The target was a VapC family toxin from a Cytophagales type II toxin-antitoxin system, possibly just one domain of the protein. Its binding site combined a largely hydrophobic helical surface with neighbouring loops and several charged side chains.

Target sequence: MTLMRLWMISRTICKCMKYLLDMHVLLWLLEDDTLIPVETLINLKKPVNRLSVSIVSIWEIGIKQSLGKLSLTRSIQDIINELPNLSIALMPILPTHIIELTKLPFHHHDPFDRLLIAQSLSEGLTVVSKDAYFPLYSISVKWK

The binder was a nanobody, numbered here sequentially along the chain rather than by an antibody scheme.

Starting sequence: EVQLVESGGGLVQAGGSLRLSCVASGIDVSITALAWYRQPPGNERDWVATIFAFIIQYADSVKGRFTVSRDNAKNTLYLQMNSLEPEDTATYYCWDNILKIWGQGTLVTVSS

All structures and outcomes below were model predictions, and none was checked at the bench. Every mutation was in the binder, and each mutant was built from and compared with the parent, meaning the best design up to that point.

## Mutant 1: positions 52 and 100

With Phe52 to Tyr and Lys100 to Met, the binder was predicted to bind more weakly. In CDR2, Phe52 had rested against the target's Trp59, Pro111 and Phe112, while Lys100 in CDR3 had formed a salt bridge with target Asp110. The mutant could not be placed reliably. A hydroxyl in a greasy patch or the missing charge could have been responsible.

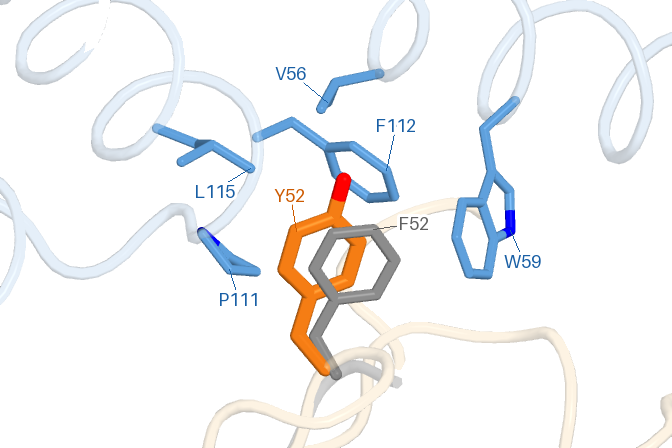
Phe52 to Tyr, overlaid on the parent's pose near target Trp59, Pro111 and Phe112, with the old side chain gray, the new one orange and target residues blue. In every panel, a dashed line is a polar contact in that particular model; only those that persist from model to model count as bonds in the text.

## Mutant 2: positions 52 and 57

One would have expected Phe52 to Met with Gln57 to Glu to bind more tightly, and this mutant became the parent. Flexible Met52 kept the ring's partners and reached target Leu115, as did binder Ile55. Glu57, also in CDR2, gave up target Leu101, stayed against Phe106 and gained a salt bridge with Arg114. Better packing and charge pairing may both have contributed.

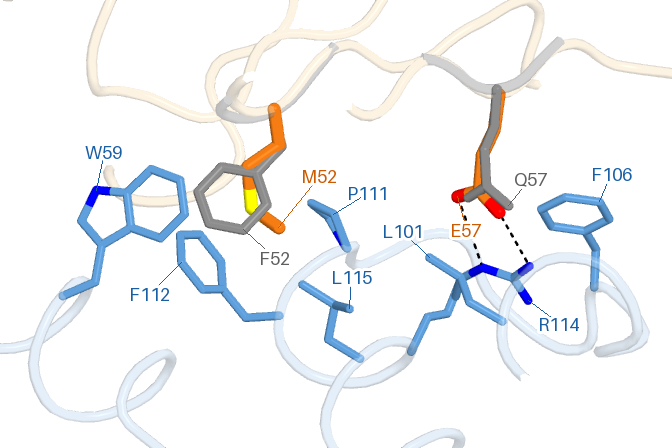
Phe52 to Met and Gln57 to Glu, with target Trp59, Phe106, Arg114 and Leu115.

## Mutant 3: positions 53 and 97

Ala53 to Ile plus Asn97 to Ile was predicted to reduce affinity sharply. Ala53 had touched target Trp59, and Asn97 in CDR3 had lain against target Asp110 and Pro111, hydrogen bonding to the aspartate. No dependable pose emerged. Isoleucine could not supply that side-chain bond, and its branching may have crowded either position.

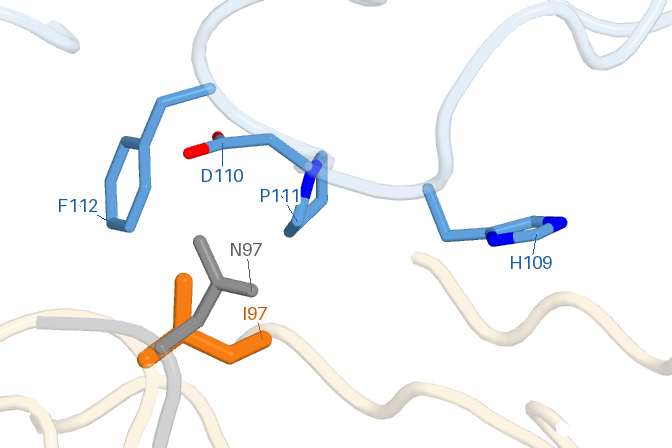
Asn97 to Ile beside target His109, Asp110, Pro111 and Phe112.

## Mutant 4: positions 26 and 31

Carrying Gly26 to Arg and Ile31 to Lys in CDR1, the binder plausibly bound worse, according to the prediction. Position 26 only grazed target Leu67 either way. Lys31 kept the backbone hydrogen bond to target Trp59 but lost the packing against Ile63, and binder Ile55 slipped off target Leu115. The added positive charges seemed to buy nothing in return.

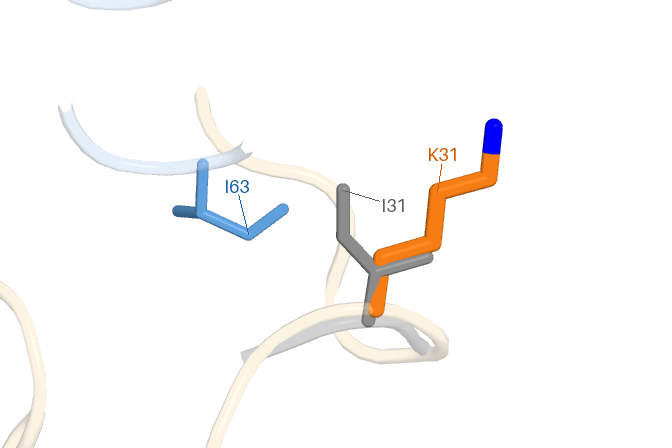
Ile31 to Lys next to target Ile63.

## Mutant 5: positions 55 and 97

For Ile55 to Tyr with Asn97 to Val, predicted affinity went far down. Binder Ile55 had nestled among the target's Ile98, Leu101 and Leu115, an aliphatic patch where tyrosine may have been too big. Valine also removed the group that hydrogen bonded to target Asp110. Without a trustworthy pose, neither mutation could be singled out.

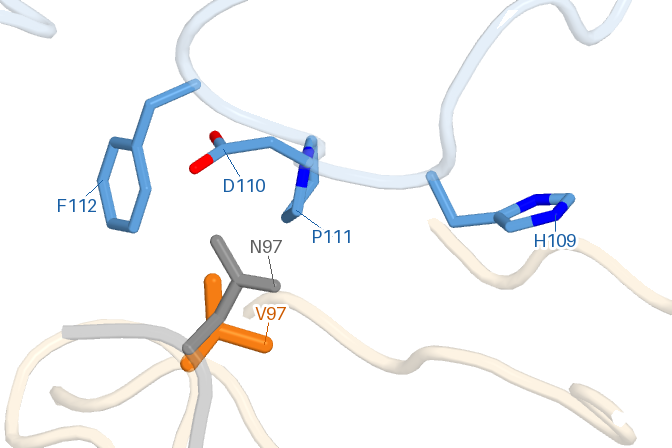
Asn97 to Val beside target His109, Asp110, Pro111 and Phe112.

## Mutant 6: position 33

After Ala33 to Ile, the modelled binding was weaker. This CDR1 residue kept target Phe112 and added Pro111, while binder Glu57 and Ile98 picked up target Leu101 and Leu67, respectively. However, binder Ile31 lost its backbone bond to target Trp59 and its contact with Ile63, and Asn97 stopped packing against target Asp110. The extra bulk probably nudged the binder out of its seat.

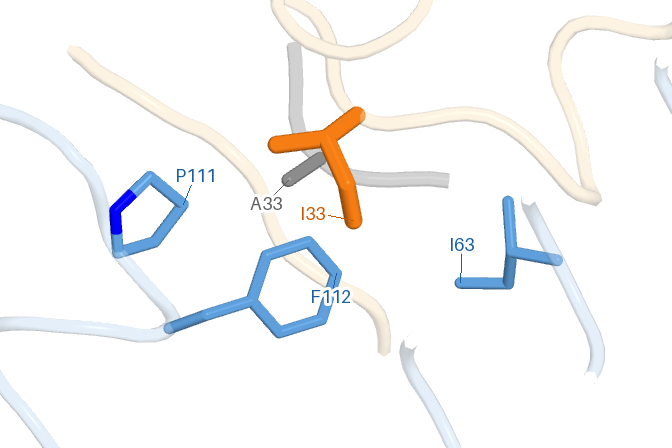
Ala33 to Ile with target Ile63, Pro111 and Phe112.

## Mutant 7: positions 98 and 99

Ile98 to Arg together with Leu99 to Tyr was expected to bind far less tightly. In CDR3, binder Ile98 had contacted the target's Ile63, Lys64 and Phe112, and Leu99 had lain along target Leu67 and Lys69. The mutant's placement was uncertain. Arginine may have been a poor match for hydrophobic neighbours and a nearby lysine, although the tyrosine could also have mattered.

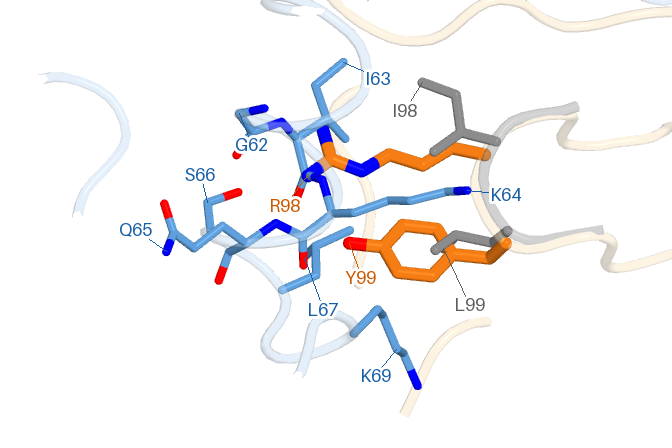
Ile98 to Arg and Leu99 to Tyr, overlaid on the parent's pose near target Ile63, Lys64, Leu67 and Lys69.

## Mutant 8: positions 32 and 99

Thr32 to Ile and Leu99 to Tyr were together predicted to cost a great deal of affinity. Thr32 in CDR1 had only brushed target Ile63, whereas Leu99 had packed against target Leu67 and Lys69. Again there was no convincing pose. Suspicion fell on Tyr99, shared with the previous mutant, but it was never tested alone.

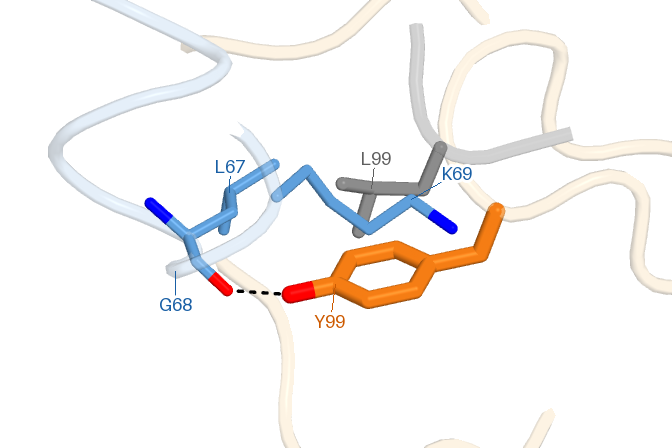
Leu99 to Tyr beside target Leu67, Gly68 and Lys69.

## Mutant 9: position 97

With Asn97 to Phe, the binder was predicted to bind better, and this mutant took over as parent. The ring covered the target's His109, Asp110 and Pro111. Both the asparagine's hydrogen bond and binder Lys100's salt bridge to target Asp110 disappeared. Broad, flat packing on this loop was apparently worth more than those polar contacts.

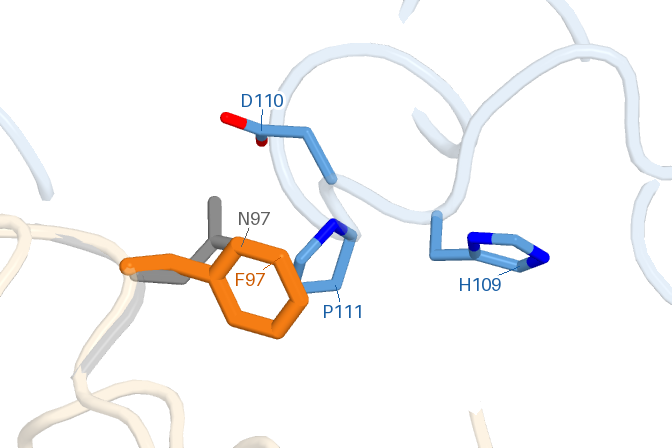
Asn97 to Phe against target His109, Asp110 and Pro111.

## Mutant 10: position 57

Glu57 to Gly sent predicted affinity steeply down. Glutamate had packed against target Phe106 and paired with Arg114, while glycine made no lasting contact. This single mutation suggested that the side chain mattered greatly, though it could not separate charge from packing or added backbone flexibility.

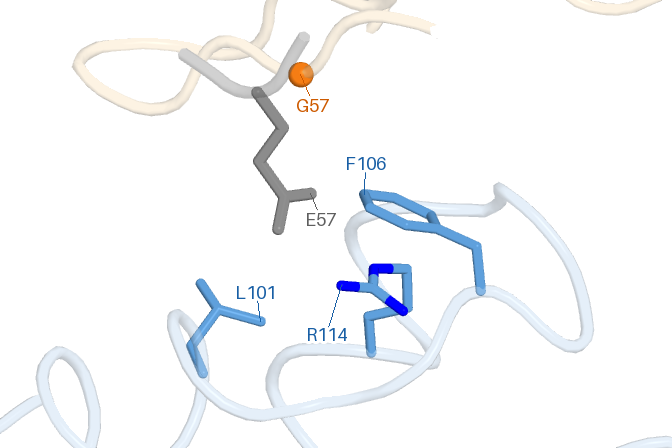
Glu57 to Gly near target Leu101, Phe106 and Arg114.

## Mutant 11: positions 53 and 97

Following Ala53 to Phe and Phe97 to Asp, computed binding was much weaker. Phe53 simply touched target Trp59, as alanine had. Asp97 kept target Pro111 but lost the rest of the ring's packing and put a negative charge beside target Asp110. Repulsion and lost coverage were likely contributors, and the return of binder Lys100's salt bridge did not compensate.

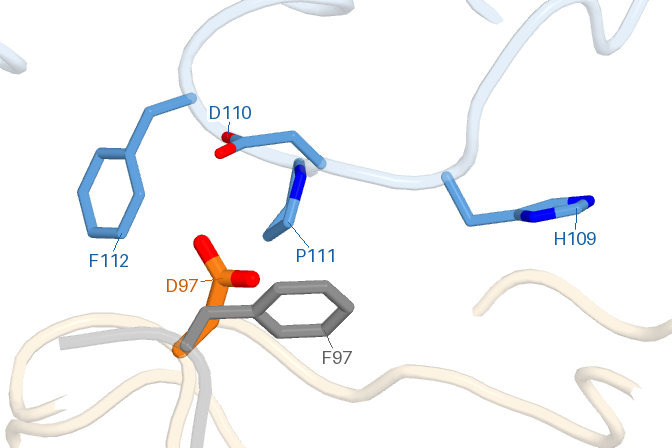
Phe97 to Asp beside target His109, Asp110, Pro111 and Phe112.

## Mutant 12: position 97

The Phe97 to Arg mutant was expected to bind much more weakly than the parent. A positive charge might have looked like a natural partner for target Asp110, but no reliable pose was found. Arginine presumably could not replace the ring's fit over target His109, Asp110 and Pro111.

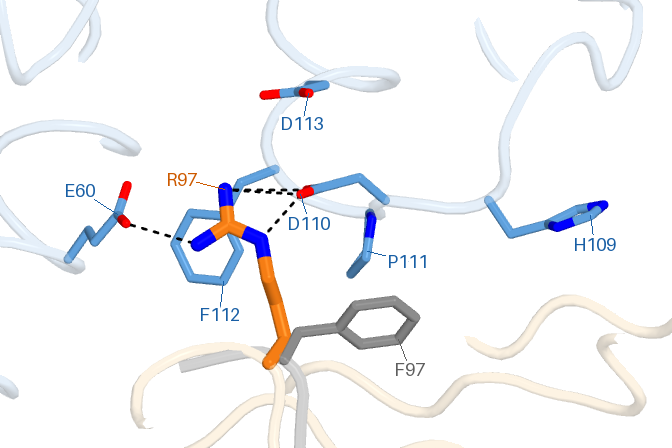
Phe97 to Arg with target Glu60 and the stretch from His109 to Asp113.

## Mutant 13: position 31

Ile31 to Trp was predicted to leave affinity about unchanged, so the parent was kept. The backbone hydrogen bond to target Trp59 survived, and the indole added packing against target Trp59, Gly62 and Ile63. There was evidently room for a large ring, but the contacts did not explain why it brought no gain.

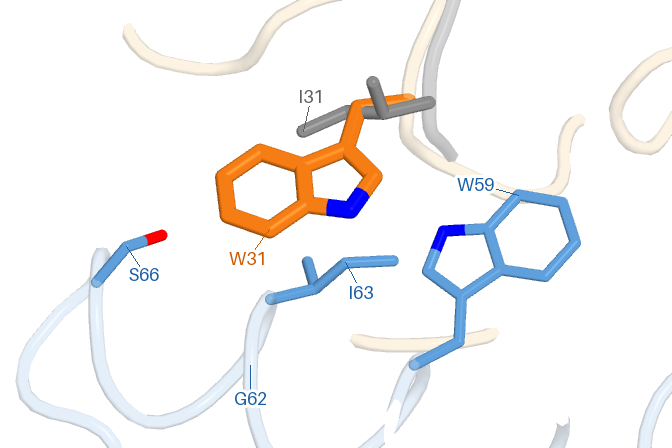
Ile31 to Trp with target Trp59, Gly62, Ile63 and Ser66.

## Mutant 14: positions 31 and 97

With Ile31 to Glu and Phe97 to Ala in place, the prediction was for far poorer binding. Glu31 retained the backbone bond to target Trp59. Ala97 touched target Pro111 and Phe112 but left His109 and Asp110, and binder Lys100 regained its salt bridge. Losing the ring was a plausible cause, although the new charge at 31 may have contributed.

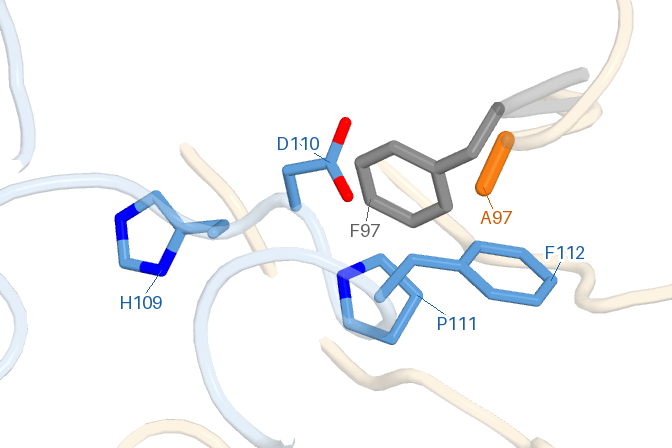
Phe97 to Ala beside target His109, Asp110, Pro111 and Phe112.

## Mutant 15: positions 53 and 56

For Ala53 to Gly with Ile56 to Thr, predicted affinity went up, and both were carried forward. Gly53 only skimmed target Trp59, where alanine had packed, and neither residue at 56 held a steady contact. The contacts therefore did not explain the gain. Glycine may have eased the CDR2 turn, or threonine may have suited a position off the interface.

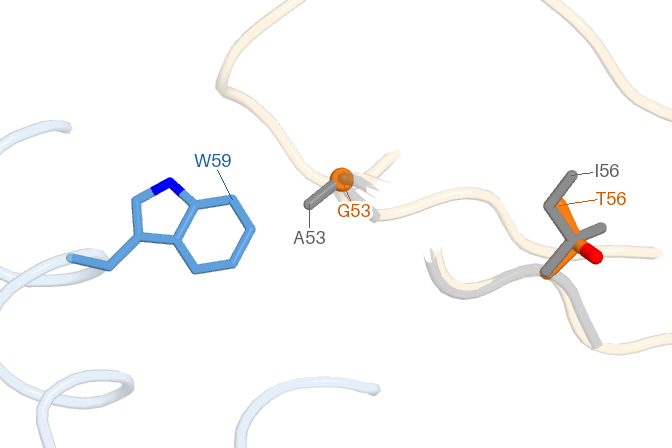
Ala53 to Gly and Ile56 to Thr, with target Trp59.

## Mutant 16: positions 97 and 99

After Phe97 to Arg and Leu99 to Ile, the modelled binding was far weaker. This time Arg97 formed salt bridges with target Glu60 and Asp110 and packed along Asp110, Pro111 and Phe112, but it left His109 and sat near the like-charged Lys64. Ile99 largely withdrew from target Leu67 and Lys69. The charge pairs apparently could not offset the lost packing and possible repulsion.

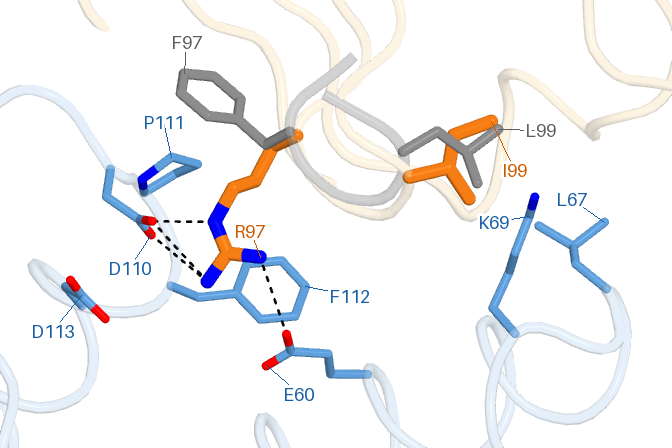
Phe97 to Arg and Leu99 to Ile, with target Glu60, Leu67, Lys69 and Asp110.

## Mutant 17: position 52

Met52 to Phe, restoring the original residue, was expected to loosen binding, and the parent stood. Both side chains contacted the target's Trp59, Pro111 and Phe112, so the contacts offered no explanation. Methionine may simply have moulded to that patch better than a rigid ring.

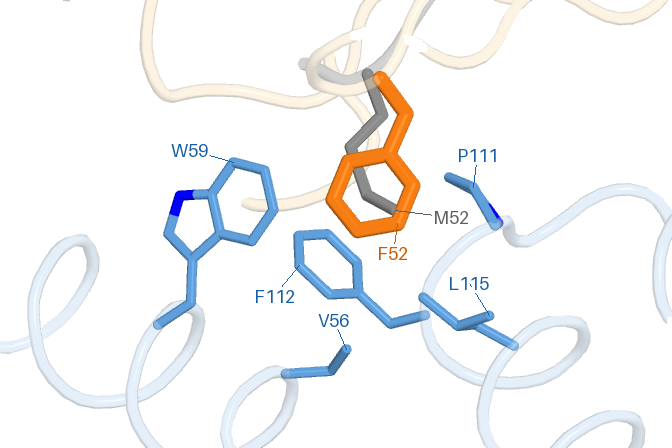
Met52 to Phe among target Trp59, Pro111, Phe112 and Leu115.

## What the predictions favored

The best design was mutant 15, which carried Phe52 to Met, Ala53 to Gly, Ile56 to Thr, Gln57 to Glu and Asn97 to Phe. It had a confidently modelled interface and was predicted to bind far better than the start.

Final sequence: EVQLVESGGGLVQAGGSLRLSCVASGIDVSITALAWYRQPPGNERDWVATIMGFITEYADSVKGRFTVSRDNAKNTLYLQMNSLEPEDTATYYCWDFILKIWGQGTLVTVSS

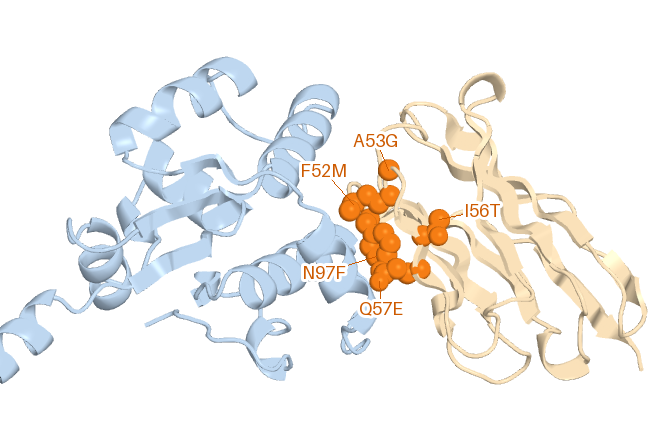
The final complex, with the target pale blue, the binder pale orange and side chains differing from the start as orange spheres.

The predictions favored a well-fitted hydrophobic surface with a selective charge pair. Single mutations supported flexible Met52 against the target's Trp59, Pro111 and Phe112, aromatic Phe97 over target His109 to Pro111, Glu57 beside target Phe106 and Arg114, and small Ala33 against target Phe112. Gly53 and Thr56 were favored only as a pair.

Around that core, aliphatic binder residues stayed in place: Ile55 on target Ile98 and Leu101, Ile98 on target Ile63 and Phe112, and Ile27 and Leu99 on target Leu67. Framework Trp47 against target Phe106 and His109, and Thr50 against target Pro111, were never varied. Binder position 31 bonded to target Trp59 through its backbone and accepted either isoleucine or tryptophan.

The predictions argued most directly against extra bulk at binder position 33, stripping the side chain from 57, and trading the ring at 97 for arginine. Small, branched or acidic residues at 97, bulk at 53, charge at 31 or 98, and tyrosine at 52, 55 or 99 also fared poorly, though only alongside other mutations. Above all, they favored covering the loop around target Asp110 with a ring over chasing a salt bridge to it.